# Editing a minibinder against a Chitinivorax DUF2845 protein

The target is a DUF2845 domain-containing protein from Chitinivorax.

Target sequence: MLFWFMTTASCLAADITDTAADFRAMRQRHGHFDGGPWQPALDQWQGKKHQAMQKLARHVWQQRLGTAQVRQLMGEPDELIRPDMPMYSAQIQHSNWQGQPAGELWLYNWRGKHDRLVLAMGQGRVVATGWQNAWE

Starting binder: QSLSEEEKEEFREMLLEAAEEDEDGNVDLGEPIRLPSMDAMHQFLDVVYQVQSELKAETGITVLYNVNIILDSGRSFELEIVGGTVTILRVRN

The predicted pose of the binder on its target:
């Protein structure tokens, strides 16, 4: 039992580490929605970047990771919105949430600003995740 | 419920032909596009975005597509698609 759990946890940790590294590399490139050419890995629905971000979102929320851990996995957010900023309420309203959003919003671009992952950092930990898709 | 590669290529050809016939860059596809699911709809939109990217690179013009989509569920969408930005004009159930 304990031996099996330790082995499984090691495999999952390595998997998310590789996924995070892939995401950090991909976010440095510019696809169709960021002024670059169409690139399937970056731009395609359920392409490599989209799937990586979905996996990371599930992980950071399920594990209630703190700000330092999120930065280590995903890098700095593309945009940070504090509760006292005028756009905060709109960002909450425009996101399709899993969990109860509170605290700072950390936005990570999937396809420029048209499709973004949002992490809500309540008291320094991920308390909710949401997606902003331009047409949903 | 995904689009096959053959279906994607057929949509690509249709979108290119429609844009070729339109001098204003504001293309109305006319007949509704029937798709089996939301997943297929996302895949169709990817084809539209890819065509728009190619046309912008070749002509410098961002082509706008007006599209009516009907899903097998009966749900329908009236969409305005502008260079990766999609405006939902109407959703009908």

All structures and effects on binding here are computed from predicted complexes, not measured.

## Valine 86 to arginine

Problem. The binder's Val86, on a strand, rests against the target's Trp135. What happens when it becomes arginine?

Solution. The design is a better predicted binder and becomes the running best. Arg86 finds no stable partner, and the binder shifts. Its Leu89 now meets Trp135 while Leu45 leaves it, and hydrogen bonds to the target's Glu136 and His114 disappear. The gain may come from the repositioning, though the contacts do not explain it.

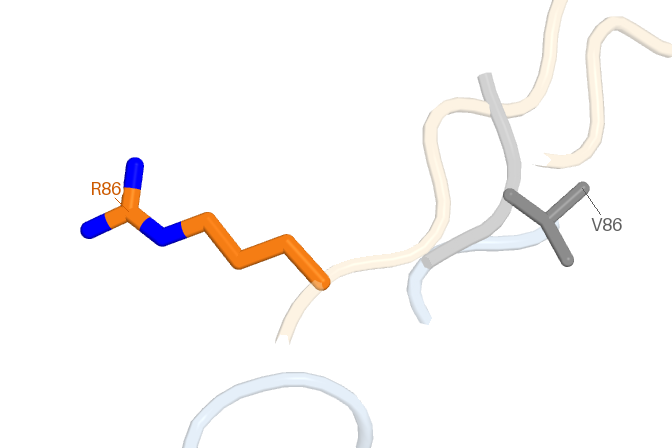
Valine 86 to arginine, with the old binder overlaid on the new pose and no target residue near enough to draw; close-ups show old side chains gray, new ones orange and target residues blue. Throughout, dashed lines are the polar contacts of just the one model drawn; the description keeps to bonds found in a majority of the models.

## Serine 53 to aspartate

Problem. The binder's Ser53, on its second helix, hydrogen-bonds to the backbone of the target's Trp38. How does aspartate compare?

Solution. This design is predicted to bind more weakly. Asp53 keeps that bond and also touches and hydrogen-bonds to the target's His32. Despite the added contacts, a larger, charged group may be costly to bury here.

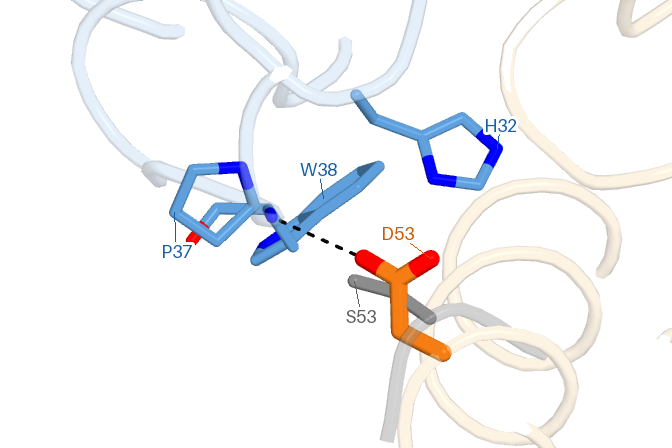
Serine 53 to aspartate, beside the target's His32, Pro37 and Trp38.

## Aspartate 46 to glutamate, leucine 89 to lysine

Problem. The binder's Asp46, on the same helix, nestles against the target's Trp38, Gln44 and Trp45, hydrogen-bonds to the Trp45 backbone and forms a salt bridge with Arg111. The binder's Leu89 touches the target's Ala134 and Trp135. What follows from editing both?

Solution. The result is a far poorer predicted binder, with no reliable placement on the target. Glutamate may be too long for the site, or lysine may spoil a hydrophobic contact; the paired edits leave this unresolved.

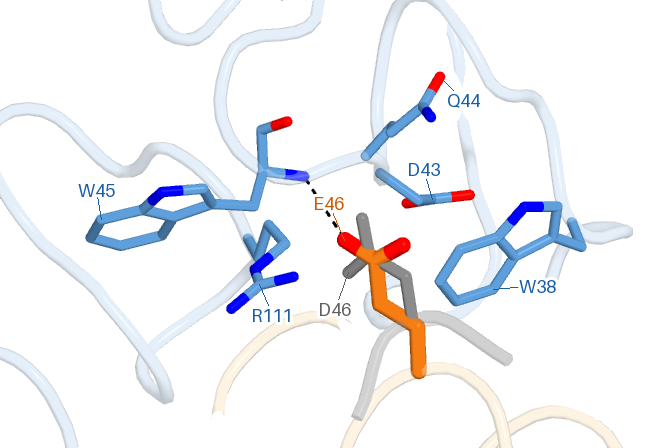
Aspartate 46 to glutamate, with the target's Trp38, Trp45 and Arg111 among its neighbors.

## Aspartate 46 to tryptophan, threonine 85 to phenylalanine

Problem. The binder's Asp46 bonds to the target's Trp45 backbone and Arg111, while its Thr85 only grazes the target's His32, Phe33 and Gly35. How do two aromatic replacements fare?

Solution. The design is predicted to bind far worse, and its position is uncertain. Tryptophan cannot form the salt bridge and probably crowds the site, although Phe85 may contribute too.

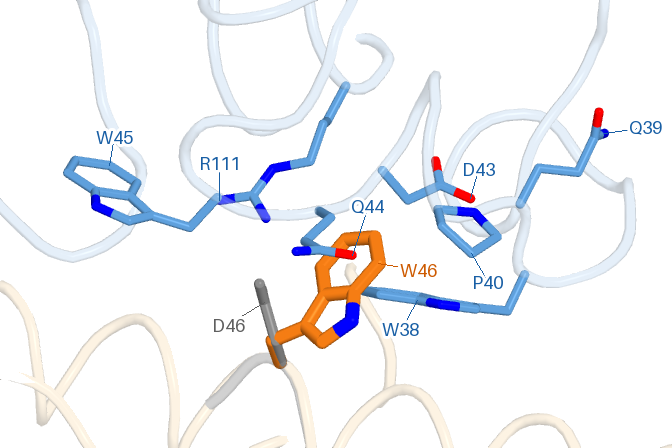
Aspartate 46 to tryptophan, overlaid on the earlier pose near the target's Trp38, Trp45 and Arg111.

## Tyrosine 49 to methionine

Problem. The binder's Tyr49, also on the second helix, lies against the target's Phe33 and Trp38. What does methionine do there?

Solution. With methionine, the design is predicted to bind much more weakly. Met49 reaches the same residues, and the binder's Gly84 gains a backbone hydrogen bond to the target's His32. A flexible chain probably fits these aromatic neighbors less well than a broad, rigid ring.

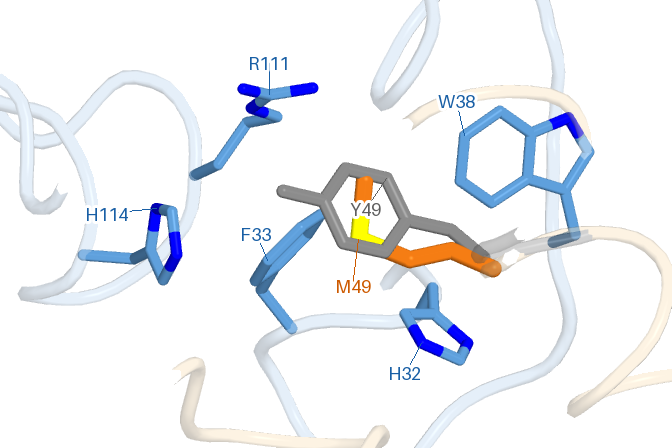
Tyrosine 49 to methionine, among the target's His32, Phe33, Trp38, Arg111 and His114.

## Histidine 42 to lysine, serine 53 to glutamate

Problem. The binder's His42 touches the target's Trp45 and Trp135, and its Ser53 bonds to the target's Trp38 backbone. What is the effect of long, charged side chains at both positions?

Solution. Together they give a much poorer predicted binder that has no dependable pose. Glutamate may share aspartate's difficulty at 53, and lysine removes a ring from beside the tryptophans, but neither edit can be singled out.

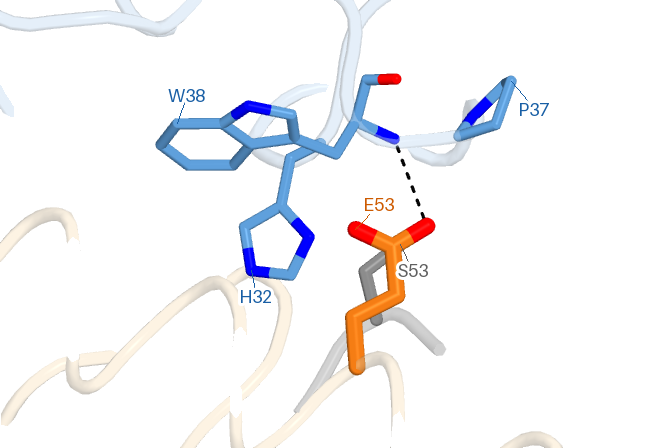
Serine 53 to glutamate, near the target's His32, Pro37 and Trp38.

## Tyrosine 49 to isoleucine

Problem. The running best still has Tyr49 against the target's Phe33 and Trp38. How does a branched hydrophobic residue compare?

Solution. This design is predicted to bind worse. The binder shifts, and Ile49 touches the target's His32 and Trp38 but leaves Phe33. New contacts form with the target's Trp135 and Glu136, while the binder's Asp46 loses Gln44. As with methionine, hydrophobicity alone seems not to replace tyrosine.

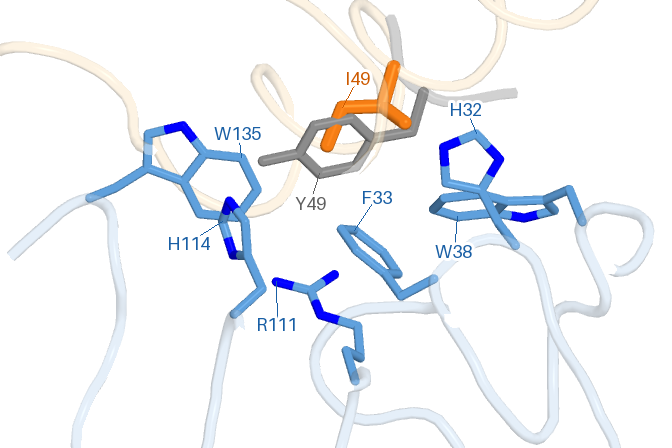
Tyrosine 49 to isoleucine, with target residues including His32, Phe33 and Trp38.

## Aspartate 39 to glutamate

Problem. The binder's Asp39, early in the second helix, only brushes the target's Trp45. What comes of lengthening it while keeping its charge?

Solution. The design is predicted to bind more tightly and takes over as the running best. Glu39 has no lasting contact with the target, so the contacts offer no explanation. Glutamate generally suits helices better than aspartate, which may help.

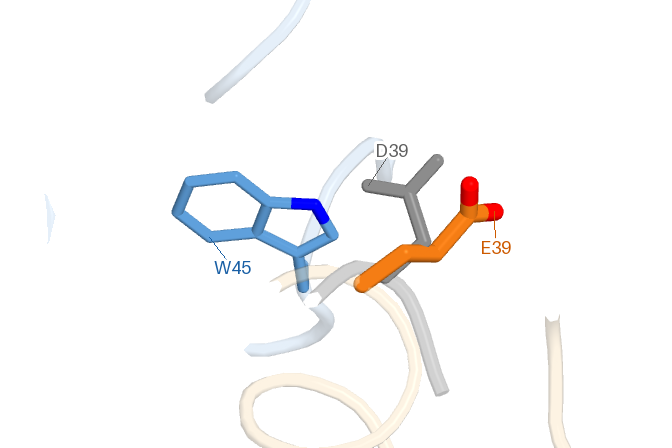
Aspartate 39 to glutamate, near the target's Trp45.

## Serine 53 to phenylalanine

Problem. In the running best, Ser53 touches the target's His32 and Trp38 and bonds to the Trp38 backbone. How does an aromatic ring fare here?

Solution. Phenylalanine makes this a far poorer predicted binder. It contacts the target's His32, Pro37 and Trp38 but cannot make serine's hydrogen bond, and the binder loses contacts with Trp135 and His114. Taken with the aspartate result, this suggests the site favors a small, neutral, polar residue.

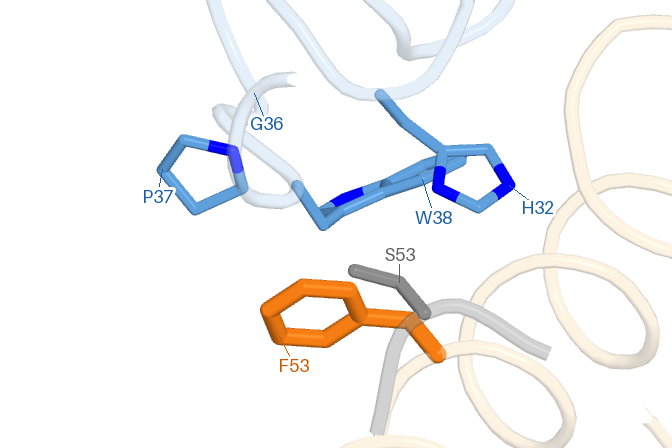
Serine 53 to phenylalanine, beside the target's His32, Gly36, Pro37 and Trp38.

## Threonine 85 to leucine

Problem. The binder's Thr85 makes only glancing contact with the target's His114. What does leucine do?

Solution. Predicted binding is essentially unchanged, and the running best keeps threonine. Leu85 just skims the target's Phe33 and His114, so this position is probably too peripheral for the swap to matter.

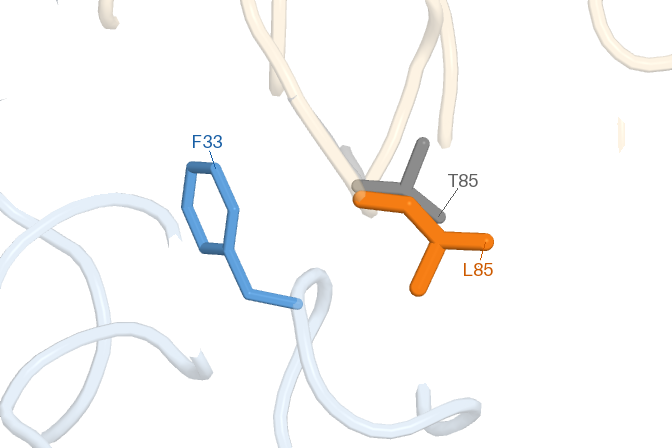
Threonine 85 to leucine, near the target's Phe33.

## Histidine 42 to arginine

Problem. The binder's His42 leans on the target's Trp45 and Trp135. What happens with arginine in its place?

Solution. The design is predicted to bind more weakly. Arg42 keeps Trp45 and forms a salt bridge with the target's Glu136, but lets go of Trp135. The binder's Thr87 also loses its hydrogen bonding to the target's His114. The new charge pair apparently does not repay these losses.

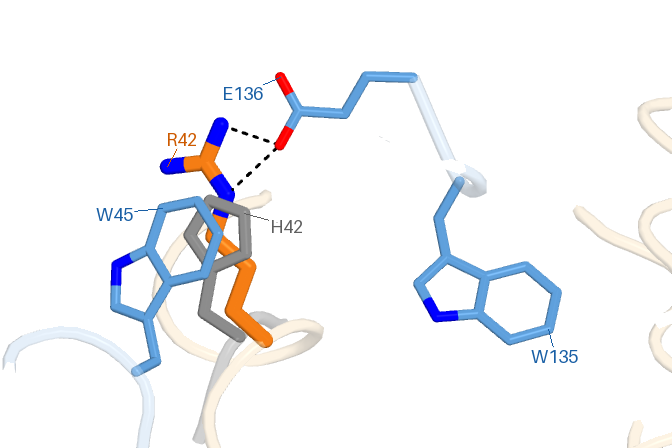
Histidine 42 to arginine, with the target's Trp45, Trp135 and Glu136.

## Glycine 84 to serine, arginine 86 to leucine

Problem. The binder's Gly84, in a loop, makes a backbone hydrogen bond to the target's His32, and its Arg86 scarcely reaches the target's His114. What do these edits do together?

Solution. They yield a better predicted binder, and both carry forward in the running best. Ser84 sits against the target's His32 and Phe33, and Leu86 against Ala134. The binder's Gly83 now supplies the backbone bond to His32, and its Ile88 meets the target's Trp135 and Glu136, while its Met41 and Thr87 lose contacts. Closer packing along the loop and strand is a plausible reason, though neither edit is isolated.

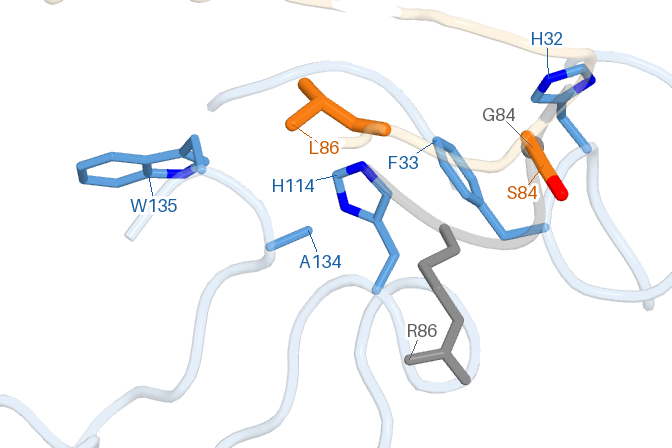
Glycine 84 to serine and arginine 86 to leucine, with the target's His32, Phe33, His114, Ala134 and Trp135.

## Aspartate 46 to phenylalanine

Problem. The binder's Asp46 still sits beside the target's Trp38 and Trp45, paired with Arg111. How does phenylalanine fare as the only edit?

Solution. The design is predicted to bind far worse, and no trustworthy pose emerges. Although its neighbors are aromatic, the position probably needs a compact group that can accept a hydrogen bond and pair with arginine.

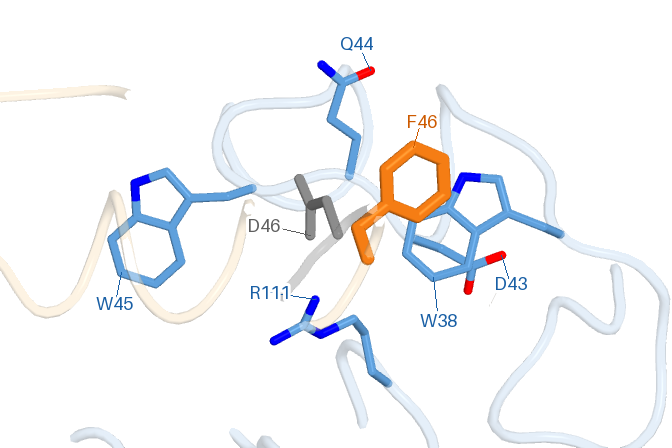
Aspartate 46 to phenylalanine, amid the target's Trp38, Asp43, Gln44, Trp45 and Arg111.

## Methionine 38 to glutamine, tyrosine 49 to lysine

Problem. The binder's Met38 lies on the target's Trp135. Its Tyr49 now touches the target's His32, Phe33, Trp38 and His114, and hydrogen-bonds to His114. What follows from replacing both?

Solution. This is a much poorer predicted binder, whose placement is unreliable. The earlier edits at 49 suggest that losing tyrosine could be enough, but the effect of Gln38 cannot be separated.

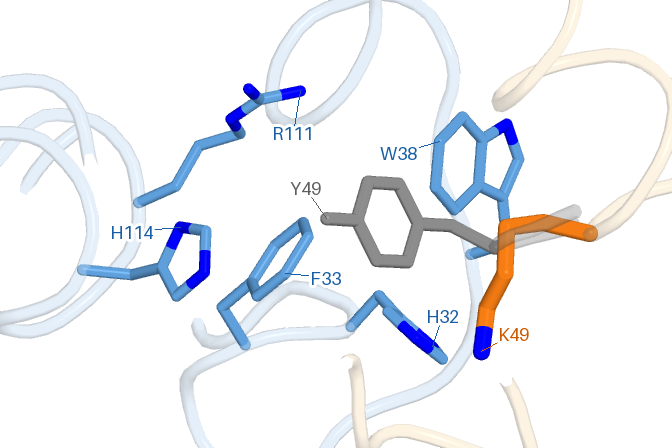
Tyrosine 49 to lysine, among the target's His32, Phe33, Trp38, Arg111 and His114.

## Glutamine 52 to aspartate

Problem. The binder's Gln52 lightly brushes the target's His32. What does a shorter, acidic side chain do?

Solution. With aspartate, the design is predicted to bind worse. Asp52 settles against His32, but the binder's Gly83 and Ser84 lose their hold on that residue, and its Tyr49 loses packing with the target's His114. The new contact may come at the expense of more useful ones.

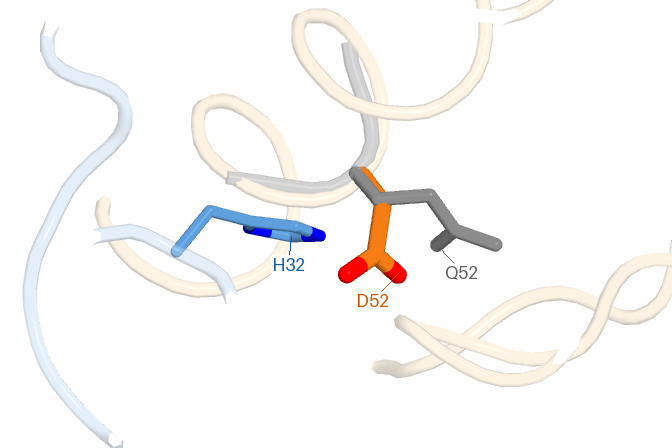
Glutamine 52 to aspartate, beside the target's His32.

## Aspartate 46 to serine

Problem. The binder's Asp46 combines packing, a bond to the target's Trp45 backbone and a salt bridge to Arg111. How does a small, neutral, polar residue compare?

Solution. Serine leaves the design predicted to bind much more weakly. Ser46 keeps the backbone bond but loses the packing and salt bridge, and the binder's Tyr49, Gly83 and Leu86 each shed a contact. That hydrogen bond alone appears insufficient.

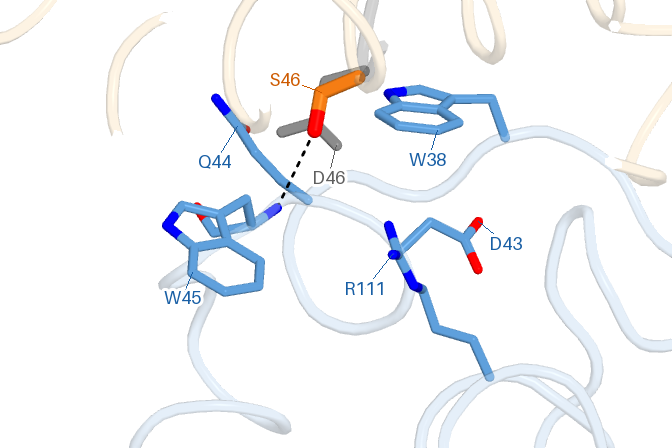
Aspartate 46 to serine, with target residues including Trp38, Trp45 and Arg111.

## Glycine 83 to alanine

Problem. The binder's Gly83 hydrogen-bonds through its backbone to the target's His32. What does adding a methyl group do?

Solution. The result is a far poorer predicted binder. The bond survives and the binder's Leu86 and Ile88 gain contacts, but its Tyr49, Ser53 and Ser84 lose packing with the target's His114, Trp38 and His32, respectively. The loop may need a backbone shape that glycine adopts more easily.

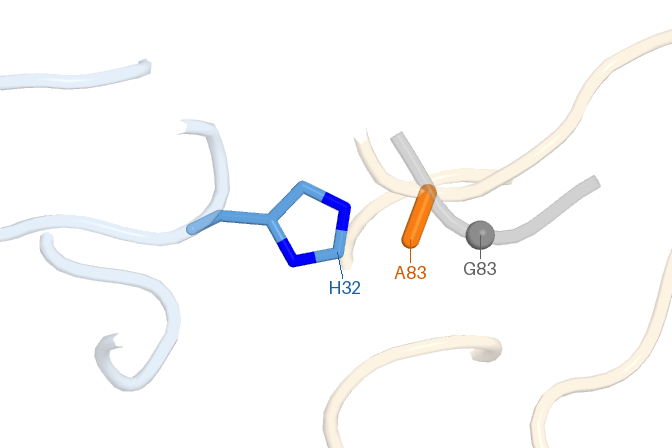
Glycine 83 to alanine, beside the target's His32.

## Aspartate 46 to asparagine, glutamine 50 to arginine

Problem. The binder's Asp46 pairs with the target's Arg111 and, like the binder's Gln50, touches the target's Trp38. What happens when both edits shift the charge toward positive?

Solution. This design is predicted to bind far more weakly. Asn46 retains aspartate's packing and hydrogen bond but lacks the salt bridge. Arg50 still touches Trp38, and the binder's Met38 leaves the target's Trp135. The missing negative charge is a likely cause, consistent with serine, although Arg50 may share responsibility.

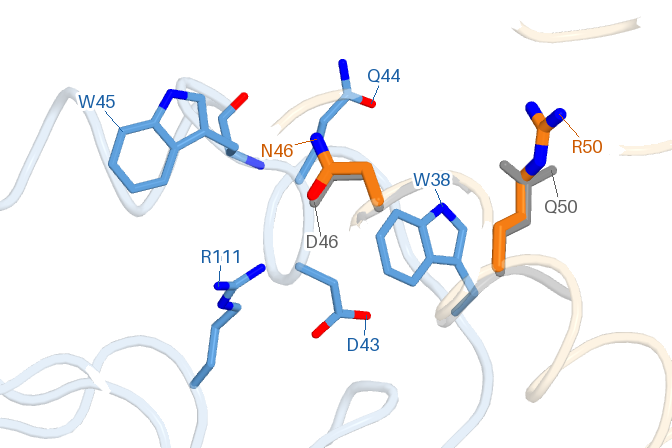
Aspartate 46 to asparagine and glutamine 50 to arginine, near the target's Trp38, Trp45 and Arg111.

## The final design and what the target wants

The best design carries aspartate 39 to glutamate, glycine 84 to serine and valine 86 to leucine, the last by way of arginine. It is predicted to bind far better than the start, with a confidently modelled interface.

Final binder: QSLSEEEKEEFREMLLEAAEEDEDGNVDLGEPIRLPSMEAMHQFLDVVYQVQSELKAETGITVLYNVNIILDSGRSFELEIVGSTLTILRVRN

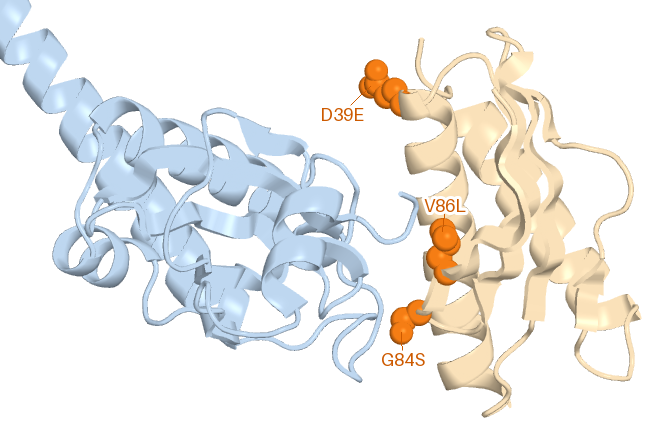
The final complex, with the target pale blue, the binder pale orange and the side chains that differ from the start as orange spheres.

The predictions favor a helix that presents precisely sized side chains to the target's aromatic loops. Binder position 46 wants aspartate, short and negative, to reach the target's Arg111 and Trp45 backbone. Position 49 wants tyrosine's ring against the target's His32, Phe33, Trp38 and His114, and position 53 wants a small serine bonded to the Trp38 backbone. Histidine is preferred over arginine at 42, beside the target's Trp45 and Trp135.

On the binder's loop and strand, the predictions favor glycine at 83 and serine 84 together with leucine 86, while Ile88 joins the binder's Met38 against the target's Trp135. Peripheral positions allow more freedom: 85 accepts leucine, and 39 prefers glutamate to aspartate.

The predictions argue against bulk or loss of charge at 46, aliphatic replacements at 49, larger residues at 53 or 83, and aspartate at 52. Several poorer predicted binders gain contacts, so a new contact should be weighed against the fit it disturbs.